Designing a minibinder against ribosomal RNA large subunit methyltransferase E

The target was ribosomal RNA large subunit methyltransferase E from Candidatus Phycorickettsia trachydisci.

Target sequence: MQAQKDGYKSRAAYKLLQIHEKFQIFKKGNITIDLGAAPGGWSQIAAKLSNATSTNKLVIALDLLPMDKIAGVSNICGNFLDEQIQNKIWTQLGDHQADAVISDMAPNTTGERSTDYLRIMHLCSEAFSFAQKALKPGGSFIAKVFRGGTDHNILKEIKNHFTTVKHFKPLASRQESTEMYLIALGFKNLLNS

Starting binder: MKELKKILKELYKILVEMHKILLEGEFKSAEDKEEFRKIFLAFLYFAINFENKIRVKEYEEKQ

Predicted complex (target, then binder):
Amino acid sequence: MQAQKDGYKSRAAYKLLQIHEKFQIFKKGNITIDLGAAPGGWSQIAAKLSNATSTNKLVIALDLLPMDKIAGVSNICGNFLDEQIQNKIWTQLGDHQADAVISDMAPNTTGERSTDYLRIMHLCSEAFSFAQKALKPGGSFIAKVFRGGTDHNILKEIKNHFTTVKHFKPLASRQESTEMYLIALGFKNLLNS
Amino acid sequence: MKELKKILKELYKILVEMHKILLEGEFKSAEDKEEFRKIFLAFLYFAINFENKIRVKEYEEKQ
């Protein structure tokens, strides 16, 4: 596998790299929260591009299932929908805010399109709700969605909170997949504005 | 475990139908539609948490 030859945990690393190349998501010193992180491909990219190190961890990675240690990455294992698990993220973040919240959360595919759509839509909605609390002004939110599948109401709300919102299909995604990524840039904290 | 997965599959079938009603159904008022949307979202939240508990248990059985 090309990902293994390059030292990446999964092919998902290339998806995030392509998103970064187009939208310039990550910068040195940026703090990233990676939701649905296992086995760690997105966390590897975020850590590399932020210059995170074992003594300066800039990536907080959360997944339902455990994953191996990655230099620069703090692992949290638990159900993102559980408030106590989200509290672990807040504790790790401390007084800081995130520059990026990235989410590749998806349930195991059933092959039934309508069911998989609902599950991904909900996970995107929950990730967005979290991102509104975690992001600093100007921050980025990136989430897996399905083509034509973002609920109209949630997309409208996301557009209200970011200066730029686009859909993007990385070349690394399988061509026949309905997978796309919502790219939201320039977070506006409406509670303070 | 097999029985729980069967229940989850049926729950998602119901949720797909509820979602279709939200998108294509006729409601007497915006208030009625919003009440139905809240019920739908509550069941969707439950189904996903139920699924996550199954996924964790399956992972643990493989260890």
């Amino acid at each position: 596998m090309q990902a293994q030859k390059d030292g990446y945990k999964s092919r998902a690393a290339y998806k995030l790299l392509q998103i970064h190349e187009k939208f310039q998501i990550f910068k040195k010193g940026n703090i990233t929260i990676d939701l649905g992180a296992a086995p760690g491909g997105w966390s590897q990219i975020a850590a590399k591009l932020s210059n995170a190190t074992s003594t300066n961890k800039l990536v907080i990675a959360l997944d339902l299932l455990p994953m191996d240690k990655i230099a620069g990455v703090s692992n949290i294992c638990g159900n993102f929908l559980d408030e106590q698990i989200q509290n672990k993220i807040w504790t790790q973040l401390g007084d800081h805010q995130a520059d990026a919240v990235i989410s590749d959360m998806a349930p195991n595919t059933t092959g039934e399109r309508s069911t998989d759509y609902l599950r991904i839509m909900h996970l995107c909605s929950e990730a967005f709700s979290f991102a509104q609390k975690a992001l600093k002004p100007g921050g980025s939110f990136i989430a897996k969605v399905f083509r034509g599948g973002t609920d109209h109401n949630i997309l409208k709300e996301i557009k209200n909170h970011f200066t730029t919102v686009k859909h993007f299909k990385p070349l690394a995604s399988r061509q026949e997949s309905t997978e796309m990524y919502l790219i939201a840039l320039g977070f506006k904290n409406l509670l303070n504005s | 475990m097999k029985e729980l997965k069967k229940i989850l599959k049926e729950l998602y079938k119901i949720l797909v139908e509820m979602h279709k009603i939200l998108l294509e159904g006729e409601f007497k008022s915006a208030e009625d539609k919003e009440e139905f949307r809240k019920i739908f979202l509550a069941f969707l939240y439950f189904a996903i948490n139920f699924e996550n508990k199954i996924r964790v248990k399956e992972y643990e059985e493989k260890q």

Every structure and effect described here came from computer prediction, not measurement.

Round 1. The starting binder, our working design, received L to M at position 15, V to Y at 16, L to F at 44 and Y to Q at 59. On the target, L15 had grazed L118, V16 had met S114 and L118, L44 had touched H122, and Y59 had covered L65 and P66. The predicted binding outlook was strongly negative. No reliable bound arrangement emerged, so we could not tell which replacement was responsible.

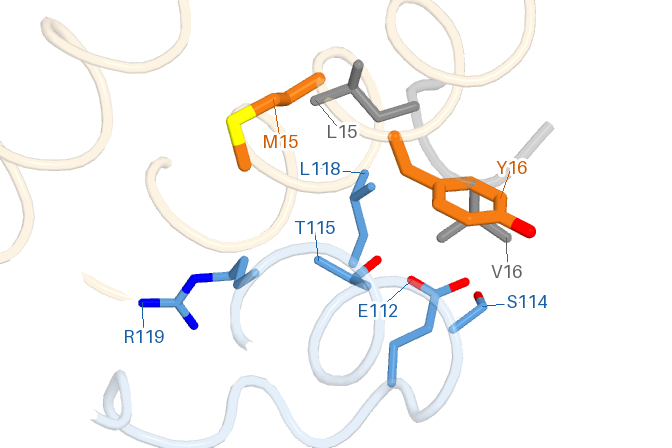
V to Y at 16 and L to M at 15 near target S114, T115 and L118, with old side chains gray, new ones orange and target residues blue. In every panel, a dashed line is a polar contact in that particular model; the text follows the consensus of the predictions, so the two can differ.

Round 2. Next came N to L at position 52 and V to S at 56. Both originals had rested on target L64, and N52 had also hydrogen-bonded to target N79. This yielded a binder predicted to grip far less firmly than the working design. L52 kept L64 but lost N79, while S56 hardly reached L64. Leucine cannot replace an amide's hydrogen bond and serine offers little nonpolar surface, so either could have contributed.

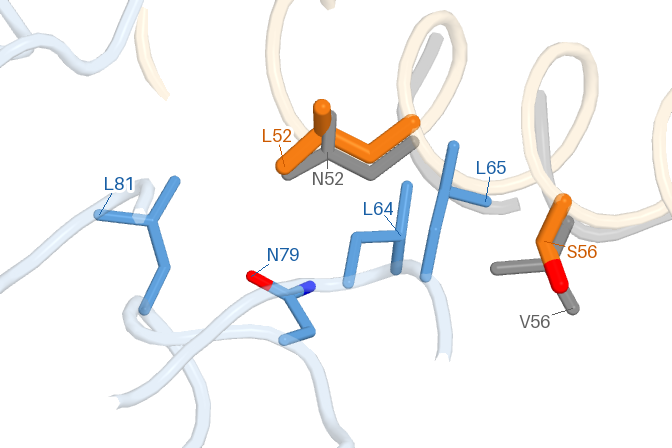
N to L at 52 and V to S at 56 beside target L64 and N79.

Round 3. We tried Y to Q at position 12 and R to W at 37. Y12 had lain against target T115 and R119, while R37 had brushed target D151 and N153. Given these replacements, the variant was expected to fall short of the working design. Q12 touched target T110 instead, and W37 found no lasting partner. Losing the broad ring against R119 may have mattered.

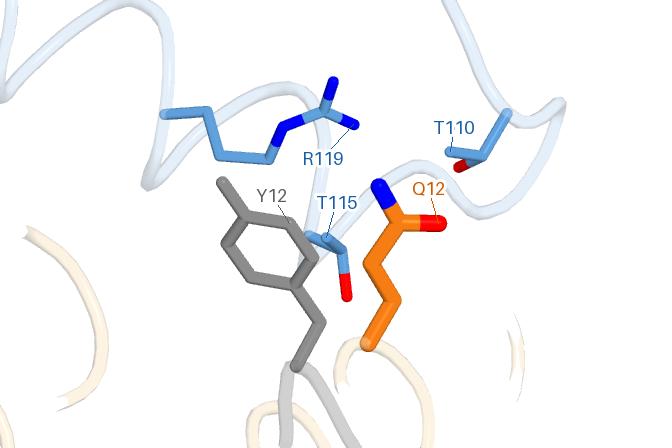
Y to Q at 12 with target T110, T115 and R119.

Round 4. This round combined L to Q at position 41 with Y to R at 45. L41 had lacked a steady partner; Y45 had touched target L81 and H122 and hydrogen-bonded to the L81 backbone. In their presence, predicted binding appeared enhanced, and both entered the working design. R45 preserved the L81 interactions and added a salt bridge to target E126, while Q41 skimmed H122. That charge pairing was a plausible explanation, although neither replacement was tested alone.

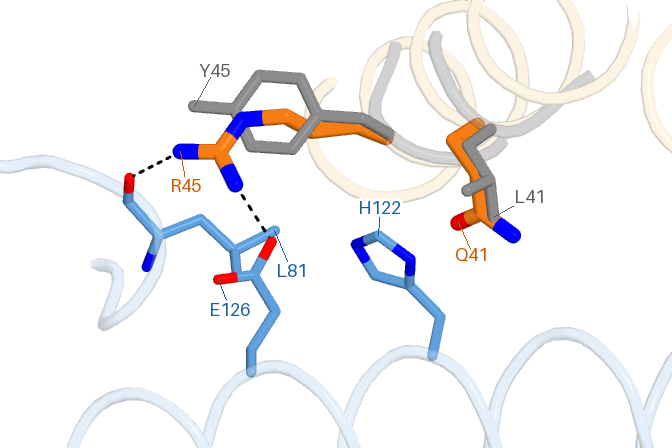
Y to R at 45 and L to Q at 41 near target L81, H122 and E126.

Round 5. We then made R to K at position 45 and N to T at 52. R45 had linked target L81 and E126, and N52 had engaged target L64 and N79. With this pair, predicted affinity dropped sharply. T52 still hydrogen-bonded to N79, but K45 merely touched target H122. Positive charge alone seemed insufficient, perhaps because arginine's branched tip can serve a backbone oxygen and a carboxylate together.

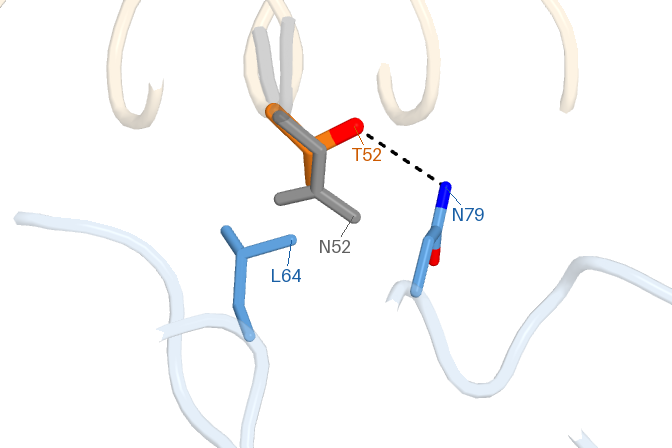
N to T at 52 beside target L64 and N79.

Round 6. Here the replacements were L to Y at position 15 and Q to L at 41, whose predecessors had only grazed target L118 and H122, respectively. With them, the modelled binder appeared to hold much less tightly. Yet Y15 spread over target T115, L118 and R119, and L41 still brushed H122. Although binder V16 lost target S114, the contacts did not explain so large a decline.

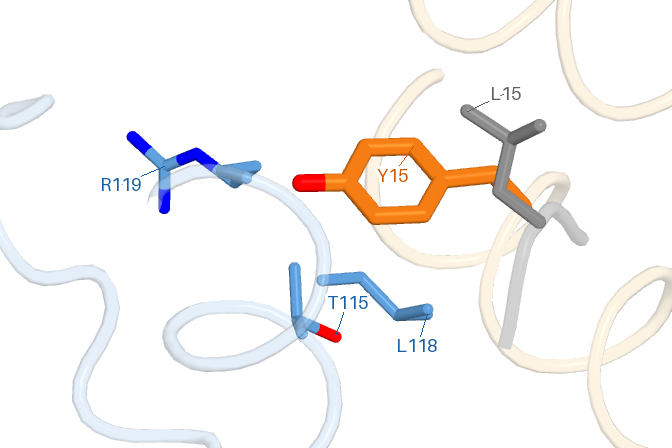
L to Y at 15 with target T115, L118 and R119.

Round 7. L to Y at position 15, at the fringe of target L118, returned alongside N to Y at 49. N49 had hydrogen-bonded to target N79 and touched L81. The predicted outlook for binding was negative. Y15 gained a hydrogen bond to the backbone of target T115, and Y49 traded the N79 bond for one to target D82. Added contacts evidently did not guarantee a better fit.

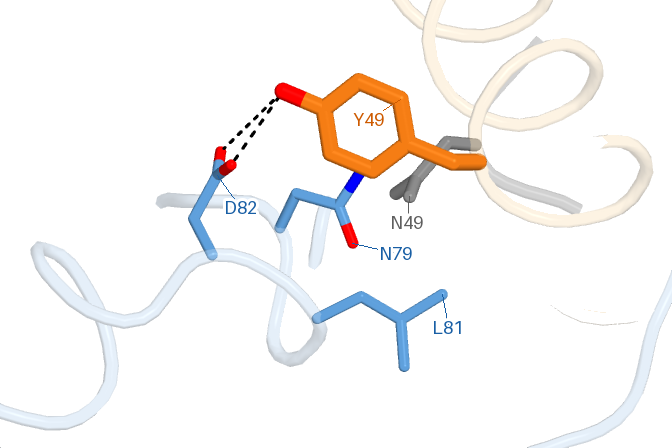
N to Y at 49 near target N79, L81 and D82.

Round 8. We combined Y to Q at position 12, L to Y at 44, N to R at 49 and N to A at 52. On the target, Y12 had met T115 and R119, L44 had met L118 and H122, and both asparagines had bonded to N79. The resulting binder was predicted to grip far more weakly. R49 formed a salt bridge with target D82 and took over the L81 backbone bond from binder R45. Both N79 bonds vanished, however, and Y44 lost L118, losses that probably outweighed the new pairing.

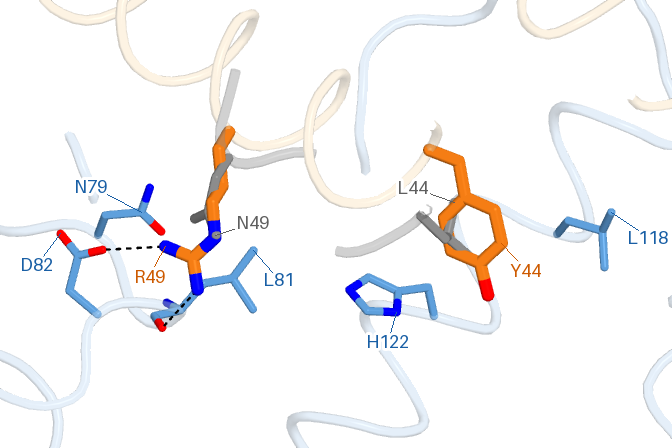
N to R at 49 and L to Y at 44 with target N79, L81, D82, L118 and H122.

Round 9. Next were L to T at position 15, H to V at 19, I to F at 48 and I to V at 54. L15 had grazed target L118, H19 had rested on it, I48 had touched target L81 and H122, and I54 had no regular partner. Given this set, the variant was expected to surpass the working design, and it took over that role.

F48 reached target P107, R119 and L123 as well as L81 and H122, suggesting that its ring filled a largely nonpolar hollow. On the binder's first helix, T15 met target T115 and R119, V19 met S114, T115 and L118, and Y12 gained a hydrogen bond to N108. V54 stayed out of contact. Smaller side chains may have let that helix settle closer, but the credit belonged to the set.

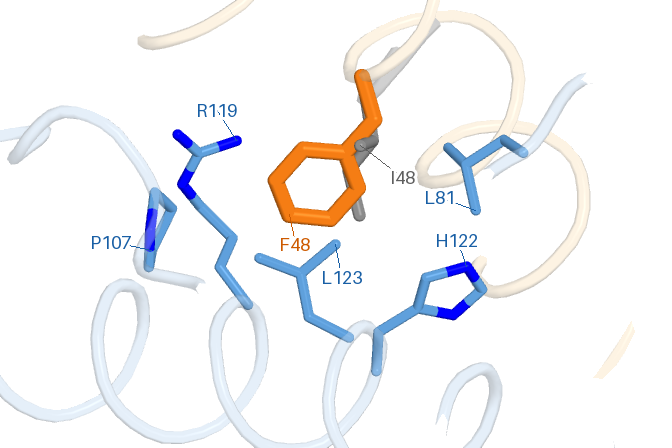
I to F at 48 among target L81, P107, R119, H122 and L123.

Round 10. We tried Y to H at position 12 and R to P at 55. Y12 had bonded to target N108 and touched T110 and R119; R55 had leaned on target L64. In their presence, predicted binding appeared greatly diminished. The complex could not be modelled with confidence. Histidine might have been too short for N108, and proline might have disrupted the binder's second helix.

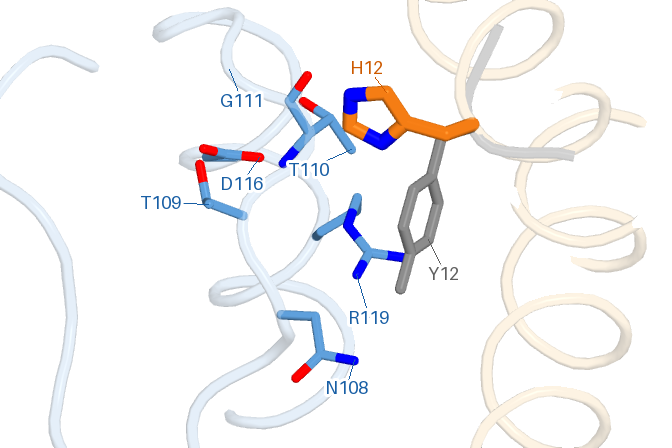
Y to H at 12 near target N108, T110 and R119, with the variant overlaid on the earlier design's pose.

Round 11. This round brought R to Y at position 37, R to Y at 45, N to F at 49 and E to D at 51. On the target, R37 had brushed N153, R45 had held L81 and E126, N49 had bonded to N79, and E51 had joined the N108 backbone and R119. Affinity was expected to fall steeply. No dependable pose was found, possibly because several polar links were disturbed together.

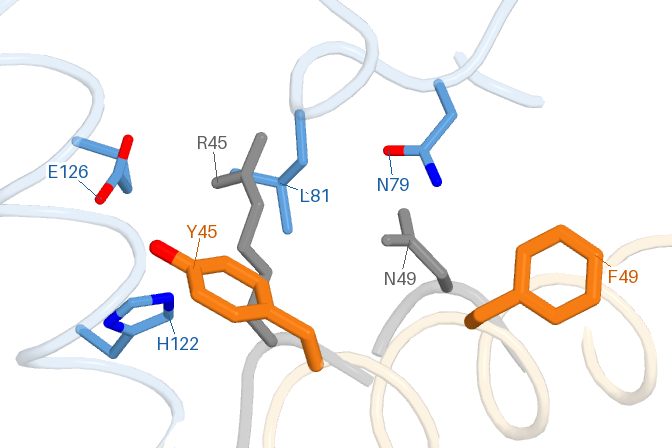
R to Y at 45 and N to F at 49 with target N79, L81, H122 and E126.

Round 12. Then came Y to H at position 12, L to M at 44, F to D at 48 and N to L at 52. The originals had engaged, respectively, target N108, H122, the hollow by L123, and N79. With these replacements, the binder was predicted to hold far less tightly. Its placement was uncertain, but burying aspartate's charge in that hollow would likely be costly.

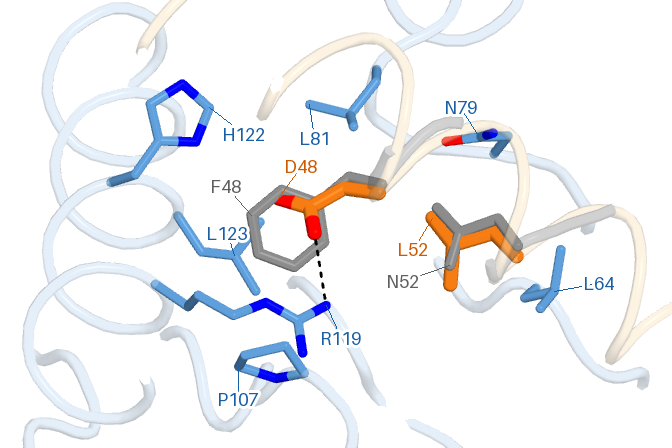
F to D at 48 and N to L at 52 near target L64, N79, L81, P107 and L123.

Round 13. We made Q to A at position 41, F to R at 48, N to S at 49 and R to K at 55. Q41 had by now hydrogen-bonded to target H122 and N49 to target N79; F48 had filled the hollow, and R55 had touched target L64. The computed outlook was very unfavorable. No trustworthy complex resulted. Arginine beside target R119 might have been repelled, though the other replacements could also have hurt.

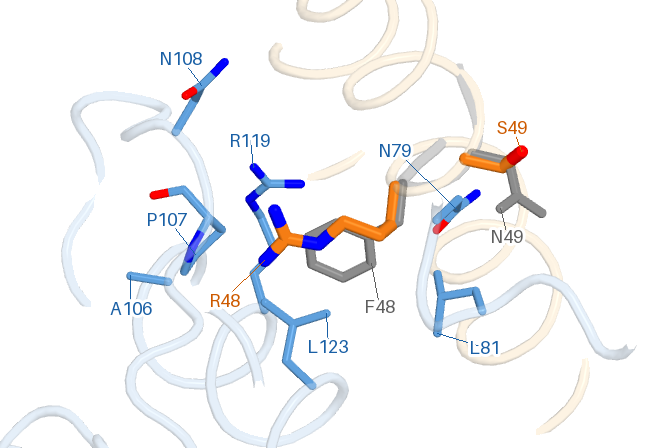
F to R at 48 and N to S at 49 near target N79, P107 and R119, superimposed on the earlier design's pose.

Round 14. Next we combined L to W at position 23, F to L at 40, R to Y at 45 and N to I at 49. On the target, L23 had grazed S114, F40 had covered L118, R45 had held L81 and E126, and N49 had bonded to N79. This gave a binder with a weaker predicted grip. W23 reached target T150, but L40 scarcely met L118, Y45 only rested on L81, and I49 made no hydrogen bond. The lost polar links probably contributed.

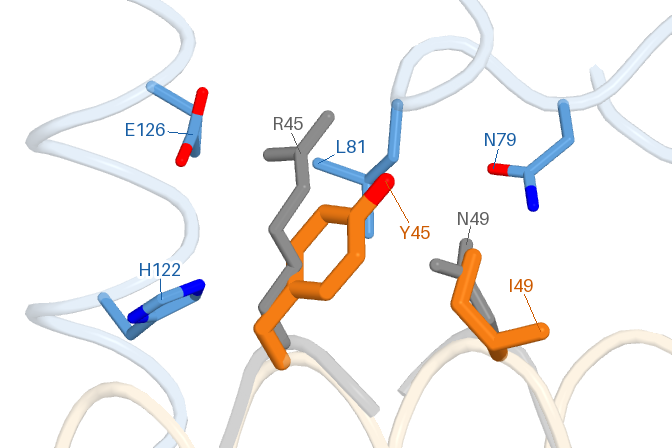
R to Y at 45 and N to I at 49 beside target N79, L81 and E126.

Round 15. We tried T to W at position 15, Q to Y at 41, R to L at 45 and Y to L at 59. Their target partners had been, in order, T115 and R119, H122, L81 and E126, and L65 and P66. The variant was expected to fall far short of the working design. No convincing pose emerged. Tryptophan may have crowded the interface, and leucine at 45 could not form a salt bridge.

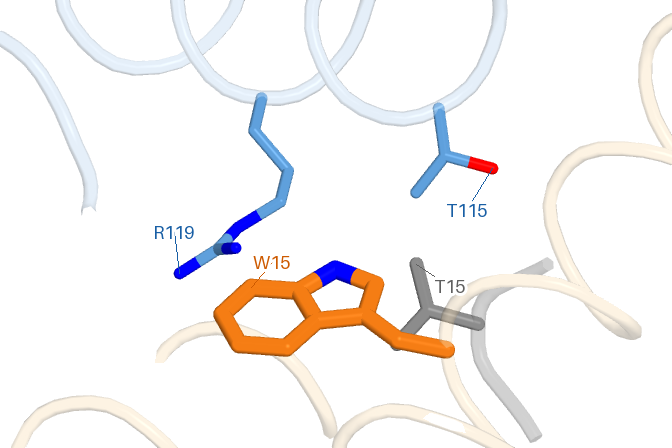
T to W at 15 with target T115 and R119.

Round 16. This set was V to I at position 16, V to K at 19, F to I at 48 and E to D at 51. On the target, V16 had touched E112 and T115, V19 had met S114, T115 and L118, F48 had occupied the hollow, and E51 had linked N108 and R119. Modelled binding appeared severely reduced. I16 shifted toward S114 and L118, K19 kept only L118, and I48 lost P107 and L123. D51 retained the R119 salt bridge but lost N108, plausibly through its shorter reach.

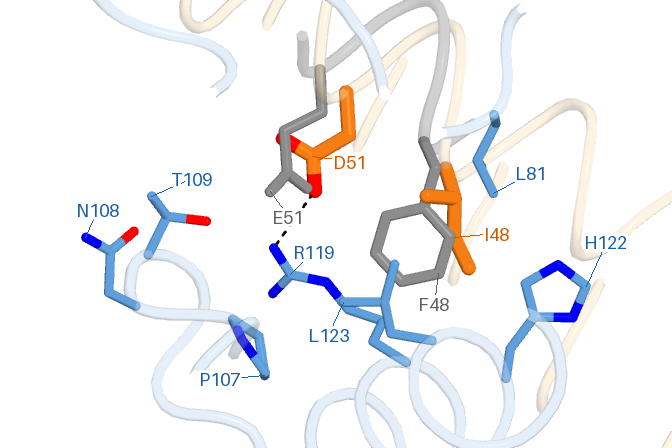
F to I at 48 and E to D at 51 near target P107, N108, R119 and L123.

Round 17. We paired L to V at position 23 with F to I at 48. L23 had just brushed target S114, whereas F48 had reached target P107 and L123. With this pair, affinity was predicted to decrease. V23 made no steady contact, I48 again missed P107 and L123, and binder Y12 lost its bond to target N108. Since L23 had touched so little, the missing ring was the likelier cause.

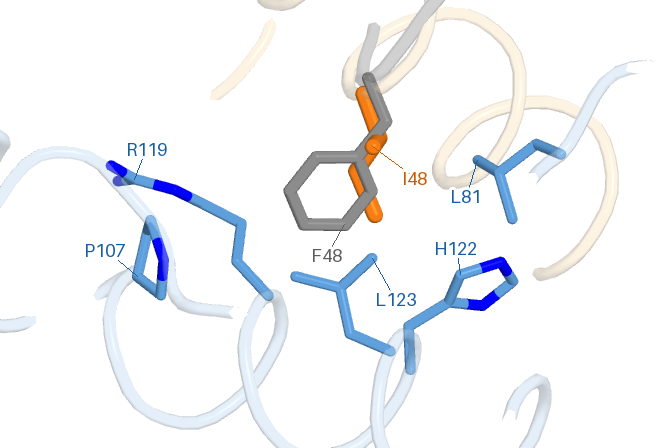
F to I at 48 among target L81, P107, R119, H122 and L123.

Round 18. We made V to H at position 19, Q to L at 41, F to L at 48 and N to T at 49. V19 had spanned target S114, T115 and L118, F48 had filled the hollow, and Q41 and N49 had bonded to target H122 and N79. The modelled binder appeared to bind much less tightly. Both hydrogen bonds disappeared, H19 kept only L118, and L48 retained just target R119 and H122. Like isoleucine, leucine seemed unable to match the ring's reach.

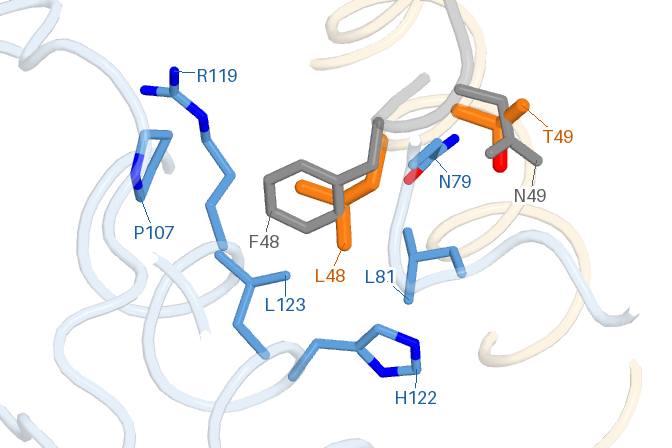
F to L at 48 and N to T at 49 with target N79, L81, P107 and L123.

The best design was the one from round 9, which also carried the round 4 replacements. It had a confidently modelled interface and was predicted to bind far better than the starting binder.

Final binder: MKELKKILKELYKITVEMVKILLEGEFKSAEDKEEFRKIFQAFLRFAFNFENKVRVKEYEEKQ

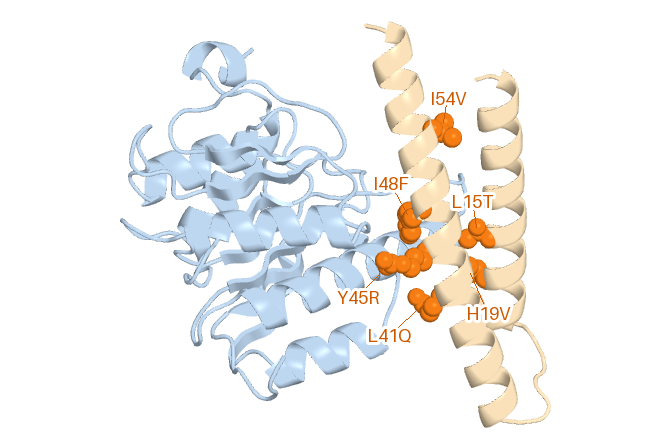
The whole final complex, with the target pale blue, the binder pale orange and side chains that differ from the start as orange spheres.

So what did this target want? Replacements always came in groups, so individual preferences remained inferences. On the binder's second helix, the predictions favored an aromatic F48 in the hollow formed by target L81, P107, R119, H122 and L123. Around it they favored precise polar partners: R45 for the target's L81 backbone and E126, Q41 for H122, N49 and N52 for N79, and the long acidic E51 for N108 and R119. Binder F40 and L44 covered target L118 and H122, while R55, V56 and Y59 covered the target loop from L64 to P66.

On the first helix, they favored Y12 reaching target N108, with compact T15, V16 and V19 along the target's surface from E112 to R119. They argued against bulky rings at 15, charged or smaller side chains at 48, lysine or uncharged residues at 45, and giving up the asparagines at 49 and 52, even for new contacts elsewhere.